Sequence changes in a nanobody modelled against a Streptomyces HxlR family regulator

The target was an HxlR family transcriptional regulator from Streptomyces, possibly a single domain of it.

Target sequence: MASRRTQDTNVCGVTAAISVIDGKWKTWLLWLLESGPRRPGELRRELPGISEKVLSQALREMVEDGLVHREAHDVLPPKTVYSLTDSGRELSGLLGPLSDWGHRRLDRLAEARTAS

Starting nanobody, numbered sequentially rather than by an antibody scheme: QVQLVESGGGLVQAGGSLRLSCAASGSIFIVYSQGWYRQAPGKQRELVATIYRFGSIEYADSVKGRFTISRDNAKNTVYLQMNSLKPEDTAVYYCRHVEPYGWGYKDYWGQGTQVTVSS

Computed backbone of the complex, before any changes:
């Protein structure tokens, strides 16, 4: 059964892609996970200002959307590790040029503010 | 805390070449961009070249085709190869390094290295 988040059947592919990376944190999570599997505590430490609840919700949505794989071990203490799926790795790669475009724009805006 | 040290500046005749280096040390997490800016006397600091995290490169129009930015991640070093130098390239060249910080970013700047191109 597909989740509500995986039922984006709108006609525009760009809208479908944006819908799975919405919010502040999902693009950062994609890039953090590019270097390998991470535990929730490691992710939270590298995302200052994110609450445990917000991180868990973002990761849950990314698992539902097929971008992230969650591996949970039935051991004591419980161990959960997150990693990118092939789909998540592909999307992360496609976001690289967009990120660079955005940072070029931010640099130009910052230069305009300091030019006085 | 990141520290940046530029080297490779100096005096050169017009048409000559120089290679600037910027070595970064300290705790490096994620780098959004690394680049070079320059400031001539009485002028504002201006972009020369920037290399972005995912490989995009931007050059100022005035240096395109003459300057090449590159990086060596193993040495945490960014280079600027300056060919076909002109007197108008005379300036103090600053290395810039941009990292995430909280909800934004934090700039680190080197102390600068002087490049003087004589006619």
């Amino acid at each position: 059964m597909a989740s509500r988040r995986t039922q984006d059947t709108n006609v525009c592919g760009v809208t479908a892609a944006i819908s799975v990376i919405d919010g502040k944190w999902k693009t950062w999570l994609l890039w953090l996970l590019e270097s390998g599997p991470r535990r929730p505590g490691e992710l939270r430490r590298e995302l200052p200002g994110i609450s445990e609840k917000v991180l868990s919700q973002a990761l849950r949505e990314m698992v539902e959307d097929g971008l992230v794989h969650r591996e949970a071990h039935d051991v004591l203490p419980p161990k959960t590790v997150y990693s990118l799926t092939d789909s998540g790795r592909e999307l992360s790669g496609l976001l690289g040029p967009l990120s660079d475009w955005g940072h070029r724009r931010l640099d130009r805006l910052a230069e305009a503010r300091t030019a006085s | 805390q990141v520290q940046l040290v530029e080297s490779g500046g100096g005096l050169v005749q017009a048409g000559g070449s120089l290679r600037l280096s910027c070595a970064a040390s300290g705790s490096i997490f994620i780098v959004y961009s690394q680049g070079w800016y320059r400031q001539a006397p009485g002028k504002q600091r201006e972009l020369v070249a920037t290399i972005y995290r995912f490989g995009s490169i931007e050059y100022a129009d005035s240096v395109k085709g003459r300057f090449t930015i590159s990086r060596d991640n193993a040495k945490n070093t960014v280079y600027l190869q300056m060919n076909s130098l002109k007197p108008e390239d005379t300036a103090v060249y600053y290395c810039r390094h941009v990292e995430p910080y909280g909800w934004g970013y934090k700039d680190y700047w080197g102390q600068g290295t002087q490049v003087t191109v004589s006619s």

All structures and all effects of sequence changes described here were inferred from computational predictions, and none was measured.

The first variant put threonine in place of the nanobody's Phe54, in CDR2, and serine in place of Arg96, in CDR3. Phe54 had rested against target Gly96, Ser99 and Asp100, with a backbone hydrogen bond to Asp100, while Arg96 had formed a salt bridge with target Asp107. The pair was predicted to weaken binding greatly, and the starting design remained the parent sequence. No reliable bound structure emerged, and the loss could not be assigned to either substitution.

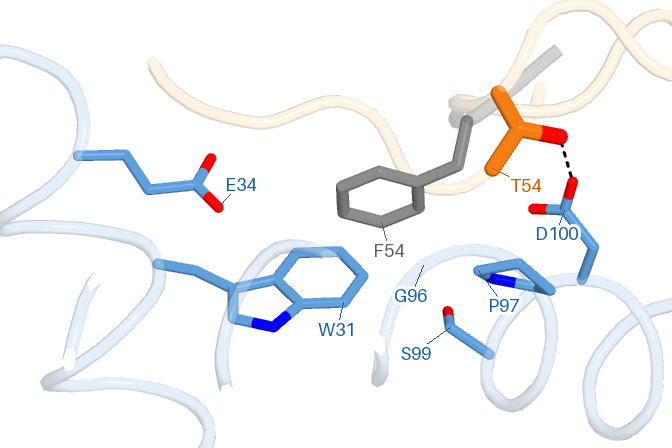
Threonine in place of Phe54 near target Gly96, Ser99 and Asp100, with the old side chain gray, the new one orange and target residues blue. Each close-up shows one of several predicted models, with close polar atoms joined by dashes; a bond that most other predictions lack is treated as absent in the text.

The next variant had only glycine in place of Phe54, removing the ring that lay along target Gly96, Ser99 and Asp100. It was predicted to bind far worse, and its placement on the target was uncertain. Glycine lacks even a beta carbon, and beside the nanobody's Gly55 it may have left the turn too flexible to hold its backbone against target Asp100.

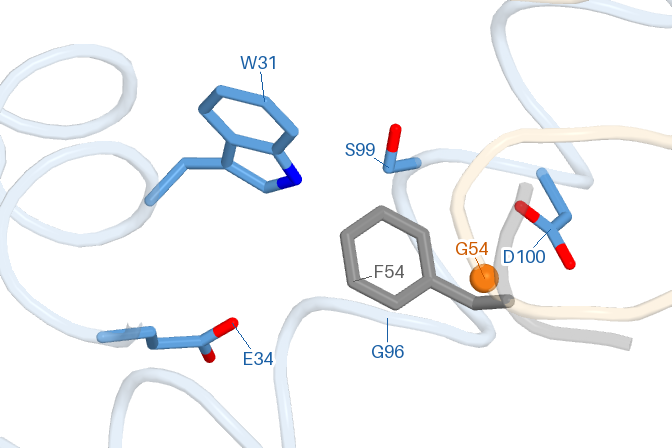
Glycine in place of Phe54, with target Gly96, Ser99 and Asp100.

Aspartate was then tried in place of CDR2 Glu58, which had contacted target Arg104 and made a salt bridge with Arg108. Predicted binding was essentially unchanged, so Glu58 stayed. The shorter acid paired with Arg104 instead, suggesting that either neighboring arginine could serve as its partner.

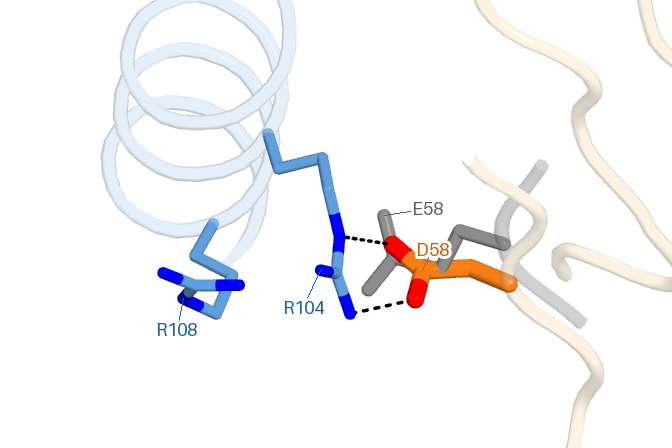
Aspartate in place of Glu58, with target Arg104 and Arg108.

In CDR1, phenylalanine went in place of Tyr32, whose ring lay against target His103. The modelled interface held about level, and the parent sequence was kept. Phe32 preserved the His103 contact, although the nanobody's Glu58 no longer leaned on target Arg104. The tyrosine hydroxyl apparently contributed little in this pose.

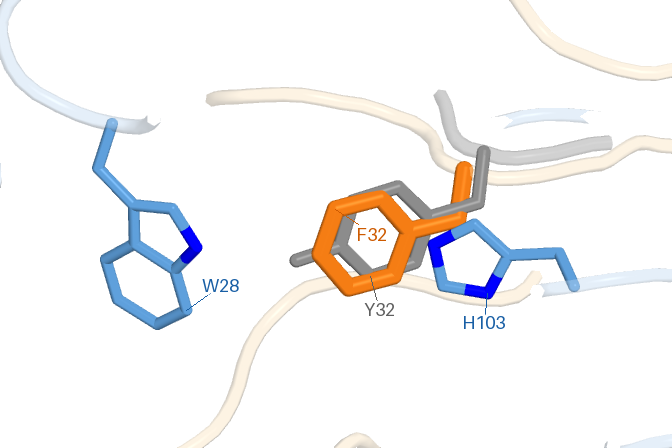
Phenylalanine in place of Tyr32, with target Trp28 and His103.

Another variant combined isoleucine in place of CDR1 Phe29, which only grazed target Glu46, with serine in place of Arg96, the partner of target Asp107. It underperformed badly in silico and gave no dependable complex. Both variants containing Ser96 had fared poorly, which cast suspicion on the removal of the arginine, but that substitution was not tested alone.

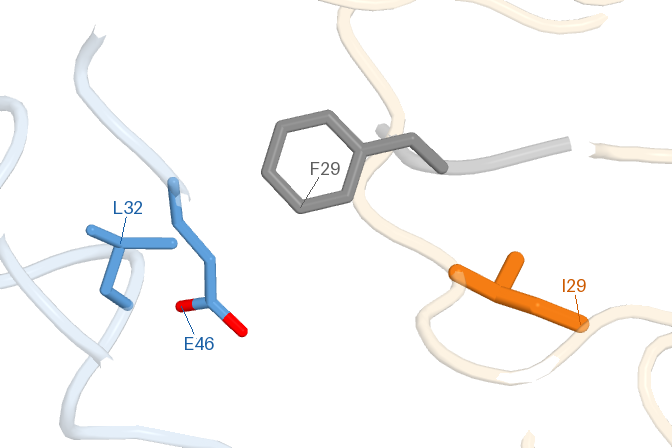
Isoleucine in place of Phe29, with target Leu32 and Glu46.

Asparagine in place of Tyr32 exchanged the ring beside target His103 for a small amide. This variant was predicted to bind about as well as the parent sequence and was not adopted. Asn32 still reached His103, so the contact did not seem to require an aromatic side chain.

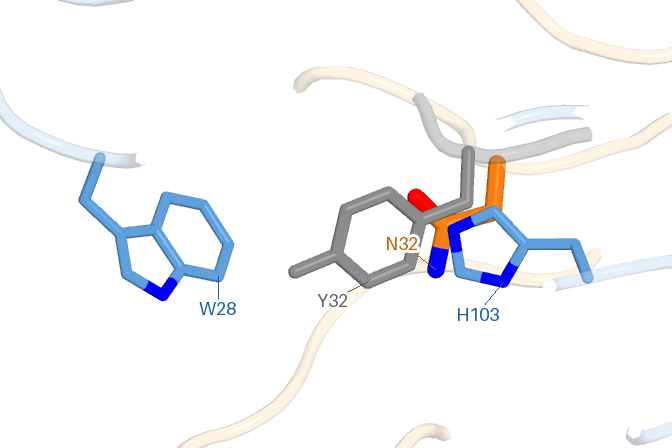
Asparagine in place of Tyr32, with target Trp28 and His103.

Glutamate was introduced in place of CDR2 Tyr52, which had spanned target Asp100, His103 and Arg104 and hydrogen-bonded to Asp107. The modelled interface deteriorated sharply, leaving no trustworthy binding geometry. The likely cost was both the loss of a broad ring against the helix and the arrival of a negative charge between target aspartates.

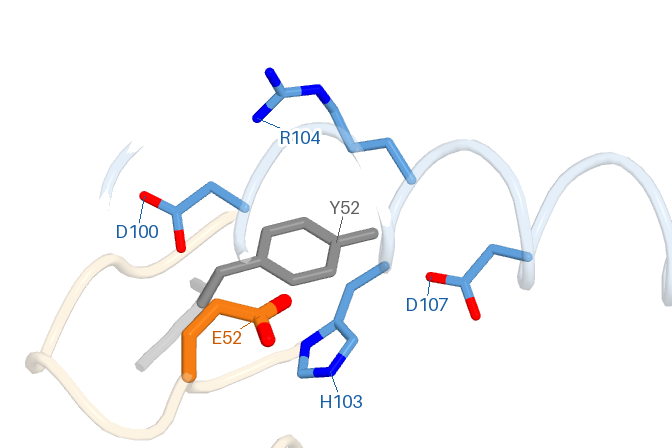
Glutamate in place of Tyr52, with target Asp100, His103, Arg104 and Asp107.

In CDR3, proline in place of Gly102 was paired with glutamate in place of Trp103. The glycine had made no consistent contact, and the tryptophan had lain against target Lys24 and Trp25. Together the substitutions were predicted to strengthen binding, and this variant became the parent sequence. Pro102 nestled against target Trp25, Trp28 and Leu47, while Glu103 only brushed Pro48 and Gly49. Elsewhere, the nanobody's Tyr32 gained a hydrogen bond to target Asp107, its Arg53 a salt bridge with target Glu34, and its Pro100 a contact with target Trp28. The nanobody's Arg96 lost its salt bridge with Asp107. Proline stiffens a loop and sits well on aromatic rings, which could explain the gain, though neither substitution was isolated.

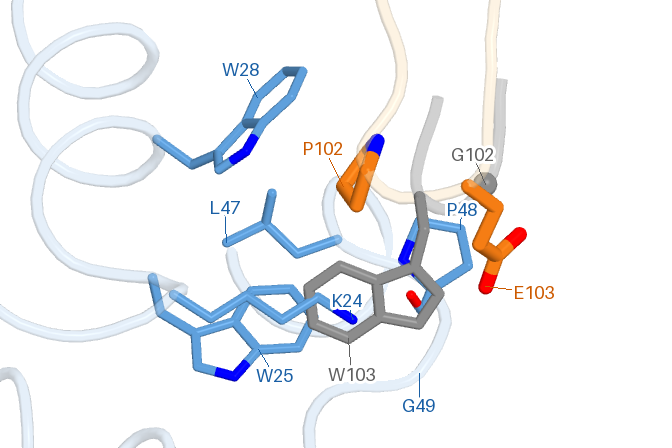
Proline in place of Gly102 and glutamate in place of Trp103, with target Lys24, Trp25, Trp28 and Leu47.

On this background, alanine was put in place of Phe54, the CDR2 residue lying over target Gly96, Ser99 and Asp100. The variant outperformed the parent sequence in silico and replaced it. Ala54 fitted against target Gly96 and Pro97 and kept the backbone hydrogen bond to Asp100. A methyl group may have suited this shallow stretch of helix better than a ring, while restraining the turn more than glycine could. The glycine variant had the earlier CDR3, however, so that comparison was indirect.

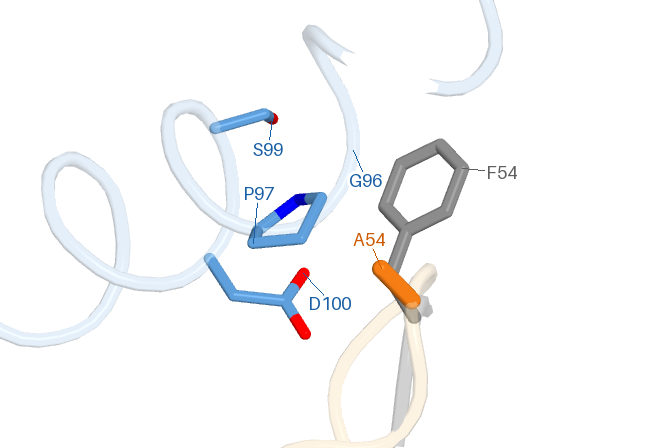
Alanine in place of Phe54, with target Gly96, Pro97, Ser99 and Asp100.

Asparagine was next placed in CDR3, in place of Tyr101, which had only a glancing contact with target Trp28. Binding was predicted to weaken, and the tyrosine was retained. Asn101 touched Trp28 just as lightly, but the nanobody's Phe29 lost contact with target Leu32, its Tyr52 stopped pressing on target Asp107, and its Glu103 lost a salt bridge that it had by then formed with target Lys24. These scattered changes suggested that Tyr101 helped to position the loops.

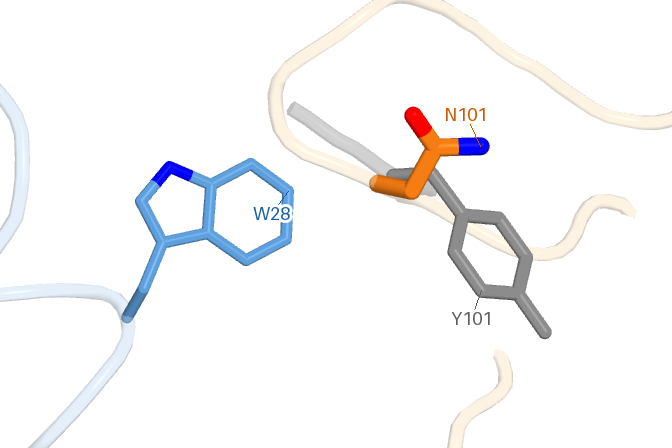
Asparagine in place of Tyr101, with target Trp28.

The following variant carried alanine in place of CDR2 Ser56. The serine had touched and hydrogen-bonded to target Asp100 and Arg104, with its backbone also bonding to Asp100. There was no appreciable change in predicted binding, and Ser56 was kept. Ala56 retained the packing and backbone bond at Asp100 but lost Arg104, while the nanobody's Phe29 picked up target Glu46. The hydroxyl therefore appeared dispensable.

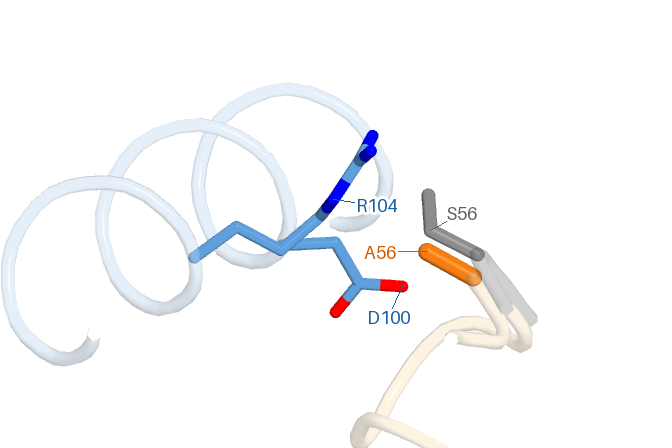
Alanine in place of Ser56, with target Asp100 and Arg104.

Glutamate was then tested in place of CDR3 Pro100, which sat against target Trp28. The modelled interface improved, and the substitution was carried forward. Glu100 maintained the Trp28 contact and added a hydrogen bond to target His103, although the salt bridge between the nanobody's Glu103 and target Lys24 disappeared. Glutamate probably suited the site because its methylene groups could lie on the tryptophan while its carboxylate reached the histidine.

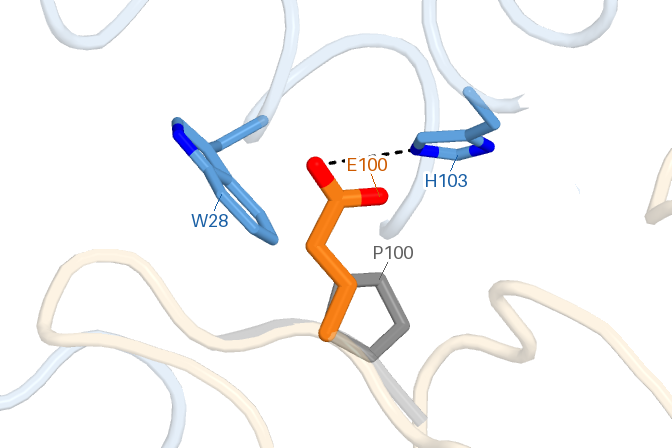
Glutamate in place of Pro100, with target Trp28 and His103.

Further along CDR3, isoleucine went in place of Lys106, which had no persistent contact with the target. The variant performed much like the parent sequence in silico and was set aside. Ile106 also stayed clear of the target, consistent with a position outside the interface.

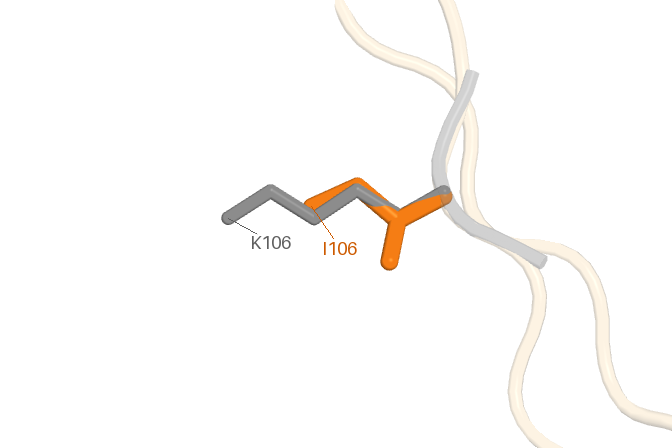
Isoleucine in place of Lys106, with no target residue near enough to be drawn.

Threonine in place of Ile30 altered a CDR1 side chain that rested on target Trp28. This variant was predicted to bind worse, so Ile30 remained. Thr30 contacted target Trp31 instead. Being smaller and more polar, it presumably covered this hydrophobic patch less well.

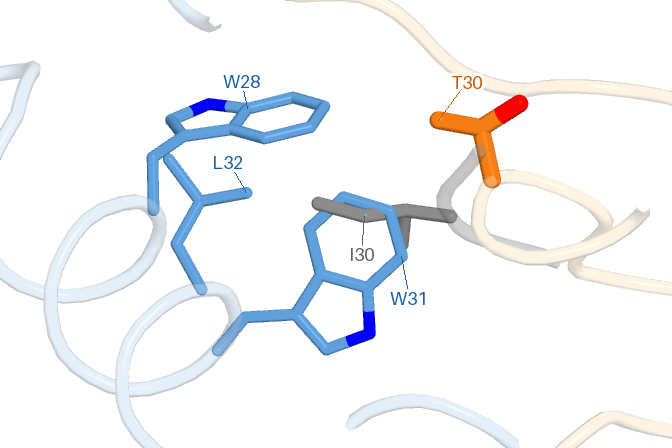
Threonine in place of Ile30, with target Trp28, Trp31 and Leu32.

Alanine in place of CDR1 Ser33 was then combined with asparagine in place of Tyr101. The serine had no regular target contact, and the tyrosine only skimmed target Trp28. The modelled interface deteriorated markedly, and neither substitution was kept. Ala33 remained away from the target and Asn101 still skimmed Trp28, so their contacts did not explain the result. Asn101 alone had been unfavorable in an earlier parent sequence, but the share due to Ala33 was unresolved.

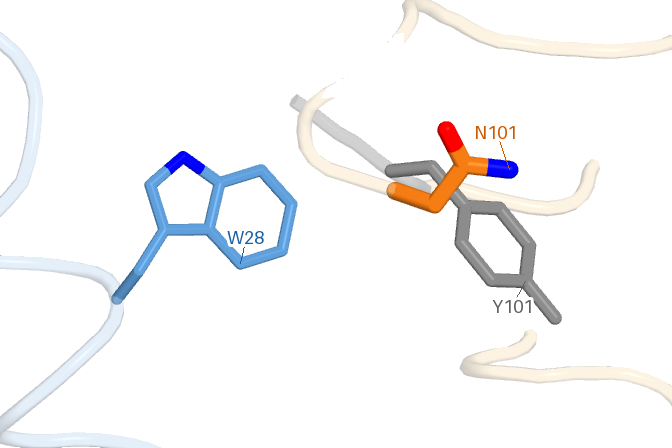
Asparagine in place of Tyr101 in the variant that also carried Ala33, with target Trp28.

Aspartate was tried in place of Tyr52, whose ring still covered target Asp100, His103 and Arg104 and whose hydroxyl bonded to Asp107. The substitution was predicted to weaken binding severely, and the complex could not be modelled with confidence. As with glutamate, an acid probably could neither replace the ring's packing nor sit comfortably near the target's aspartates.

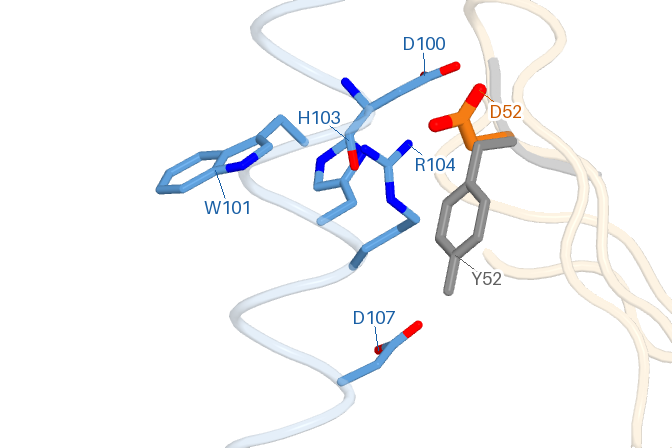
Aspartate in place of Tyr52, overlaid on the pose of the parent sequence, with target Asp100, His103, Arg104 and Asp107.

Lysine was introduced in place of Tyr32. By this stage the tyrosine lay against target His103 and Asp107, hydrogen-bonding to the backbone of the former and to the latter. The variant was predicted to bind better and became the parent sequence. Lys32 kept the His103 contact and formed a salt bridge with Asp107, while the nanobody's Tyr105 newly touched and hydrogen-bonded to His103. The positive charge, which the phenylalanine and asparagine tried earlier had lacked, was a plausible source of the gain.

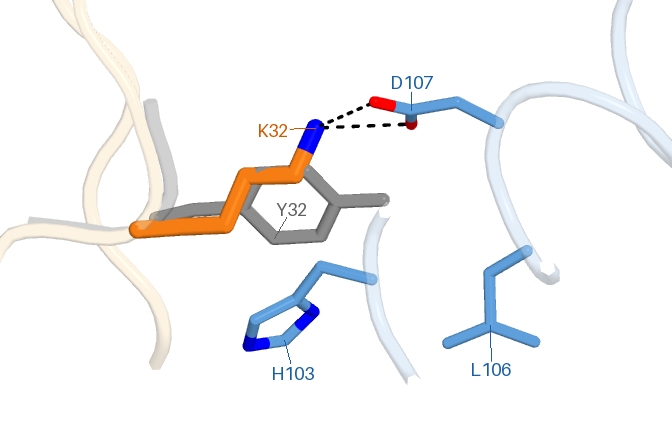
Lysine in place of Tyr32, with target His103, Leu106 and Asp107.

Arginine was put in place of Ser56, the small residue that hydrogen-bonded to target Asp100 and Arg104. It fell far short of the parent sequence in silico. Arg56 kept the backbone bond to Asp100 and touched both residues, but it brought a positive charge close to Arg104, and the nanobody's Ile30 lost contact with target Leu32. Since alanine had been tolerated here, repulsion and bulk were likelier causes than the missing hydroxyl.

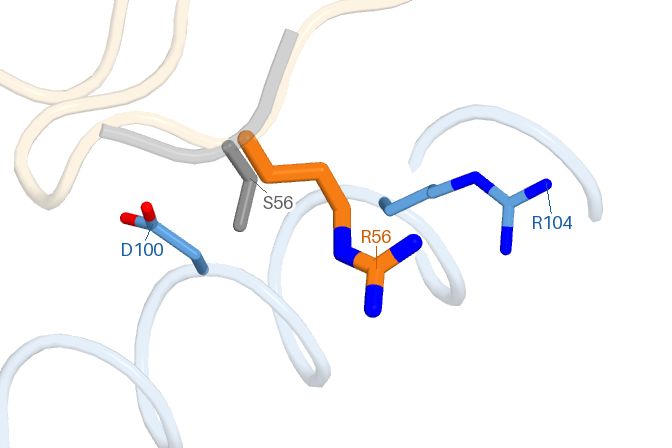
Arginine in place of Ser56, with target Asp100 and Arg104.

The best design overall carried Lys32, Ala54, Glu100, Pro102 and Glu103. It was predicted to bind far better than the starting nanobody, with a confidently modelled interface.

Final sequence: QVQLVESGGGLVQAGGSLRLSCAASGSIFIVKSQGWYRQAPGKQRELVATIYRAGSIEYADSVKGRFTISRDNAKNTVYLQMNSLKPEDTAVYYCRHVEEYPEGYKDYWGQGTQVTVSS

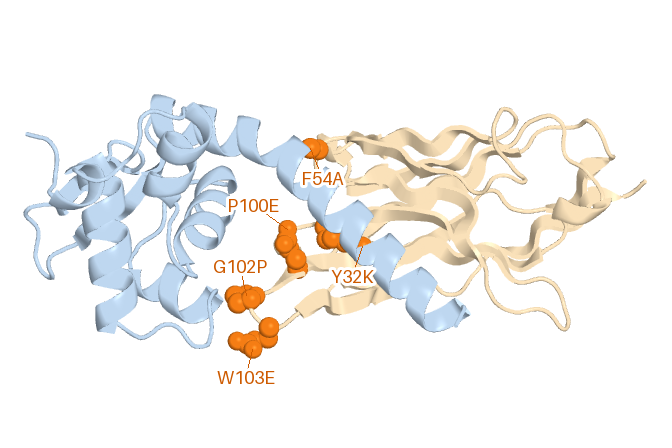
The final complex, with the target pale blue, the nanobody pale orange and side chains differing from the start shown as orange spheres.

Taken together, the predictions favored a binder that engaged both the target's hydrophobic patch and its charged helix. On the patch, the nanobody's Phe29, Ile30 and Pro102 supplied nonpolar surface for target Trp25, Trp28, Trp31, Leu32 and Leu47, and its Arg53 lay on Trp31 while pairing with Glu34. Along the helix, the favored arrangement had the nanobody's Tyr52 across target Asp100, His103 and Arg104, alanine at position 54 against target Gly96 and Pro97, and a small residue at 56, with the backbone of residues 53 to 56 bonding to target Asp100. Around these, it had lysine at 32 for target Asp107, an acid at 58 for target Arg104, and glutamate at 100 and tyrosine at 105 for target His103. In the nanobody, the predictions argued against acids at 52, glycine at 54, arginine at 56, threonine at 30 and asparagine at 101, and less certainly against serine at 96.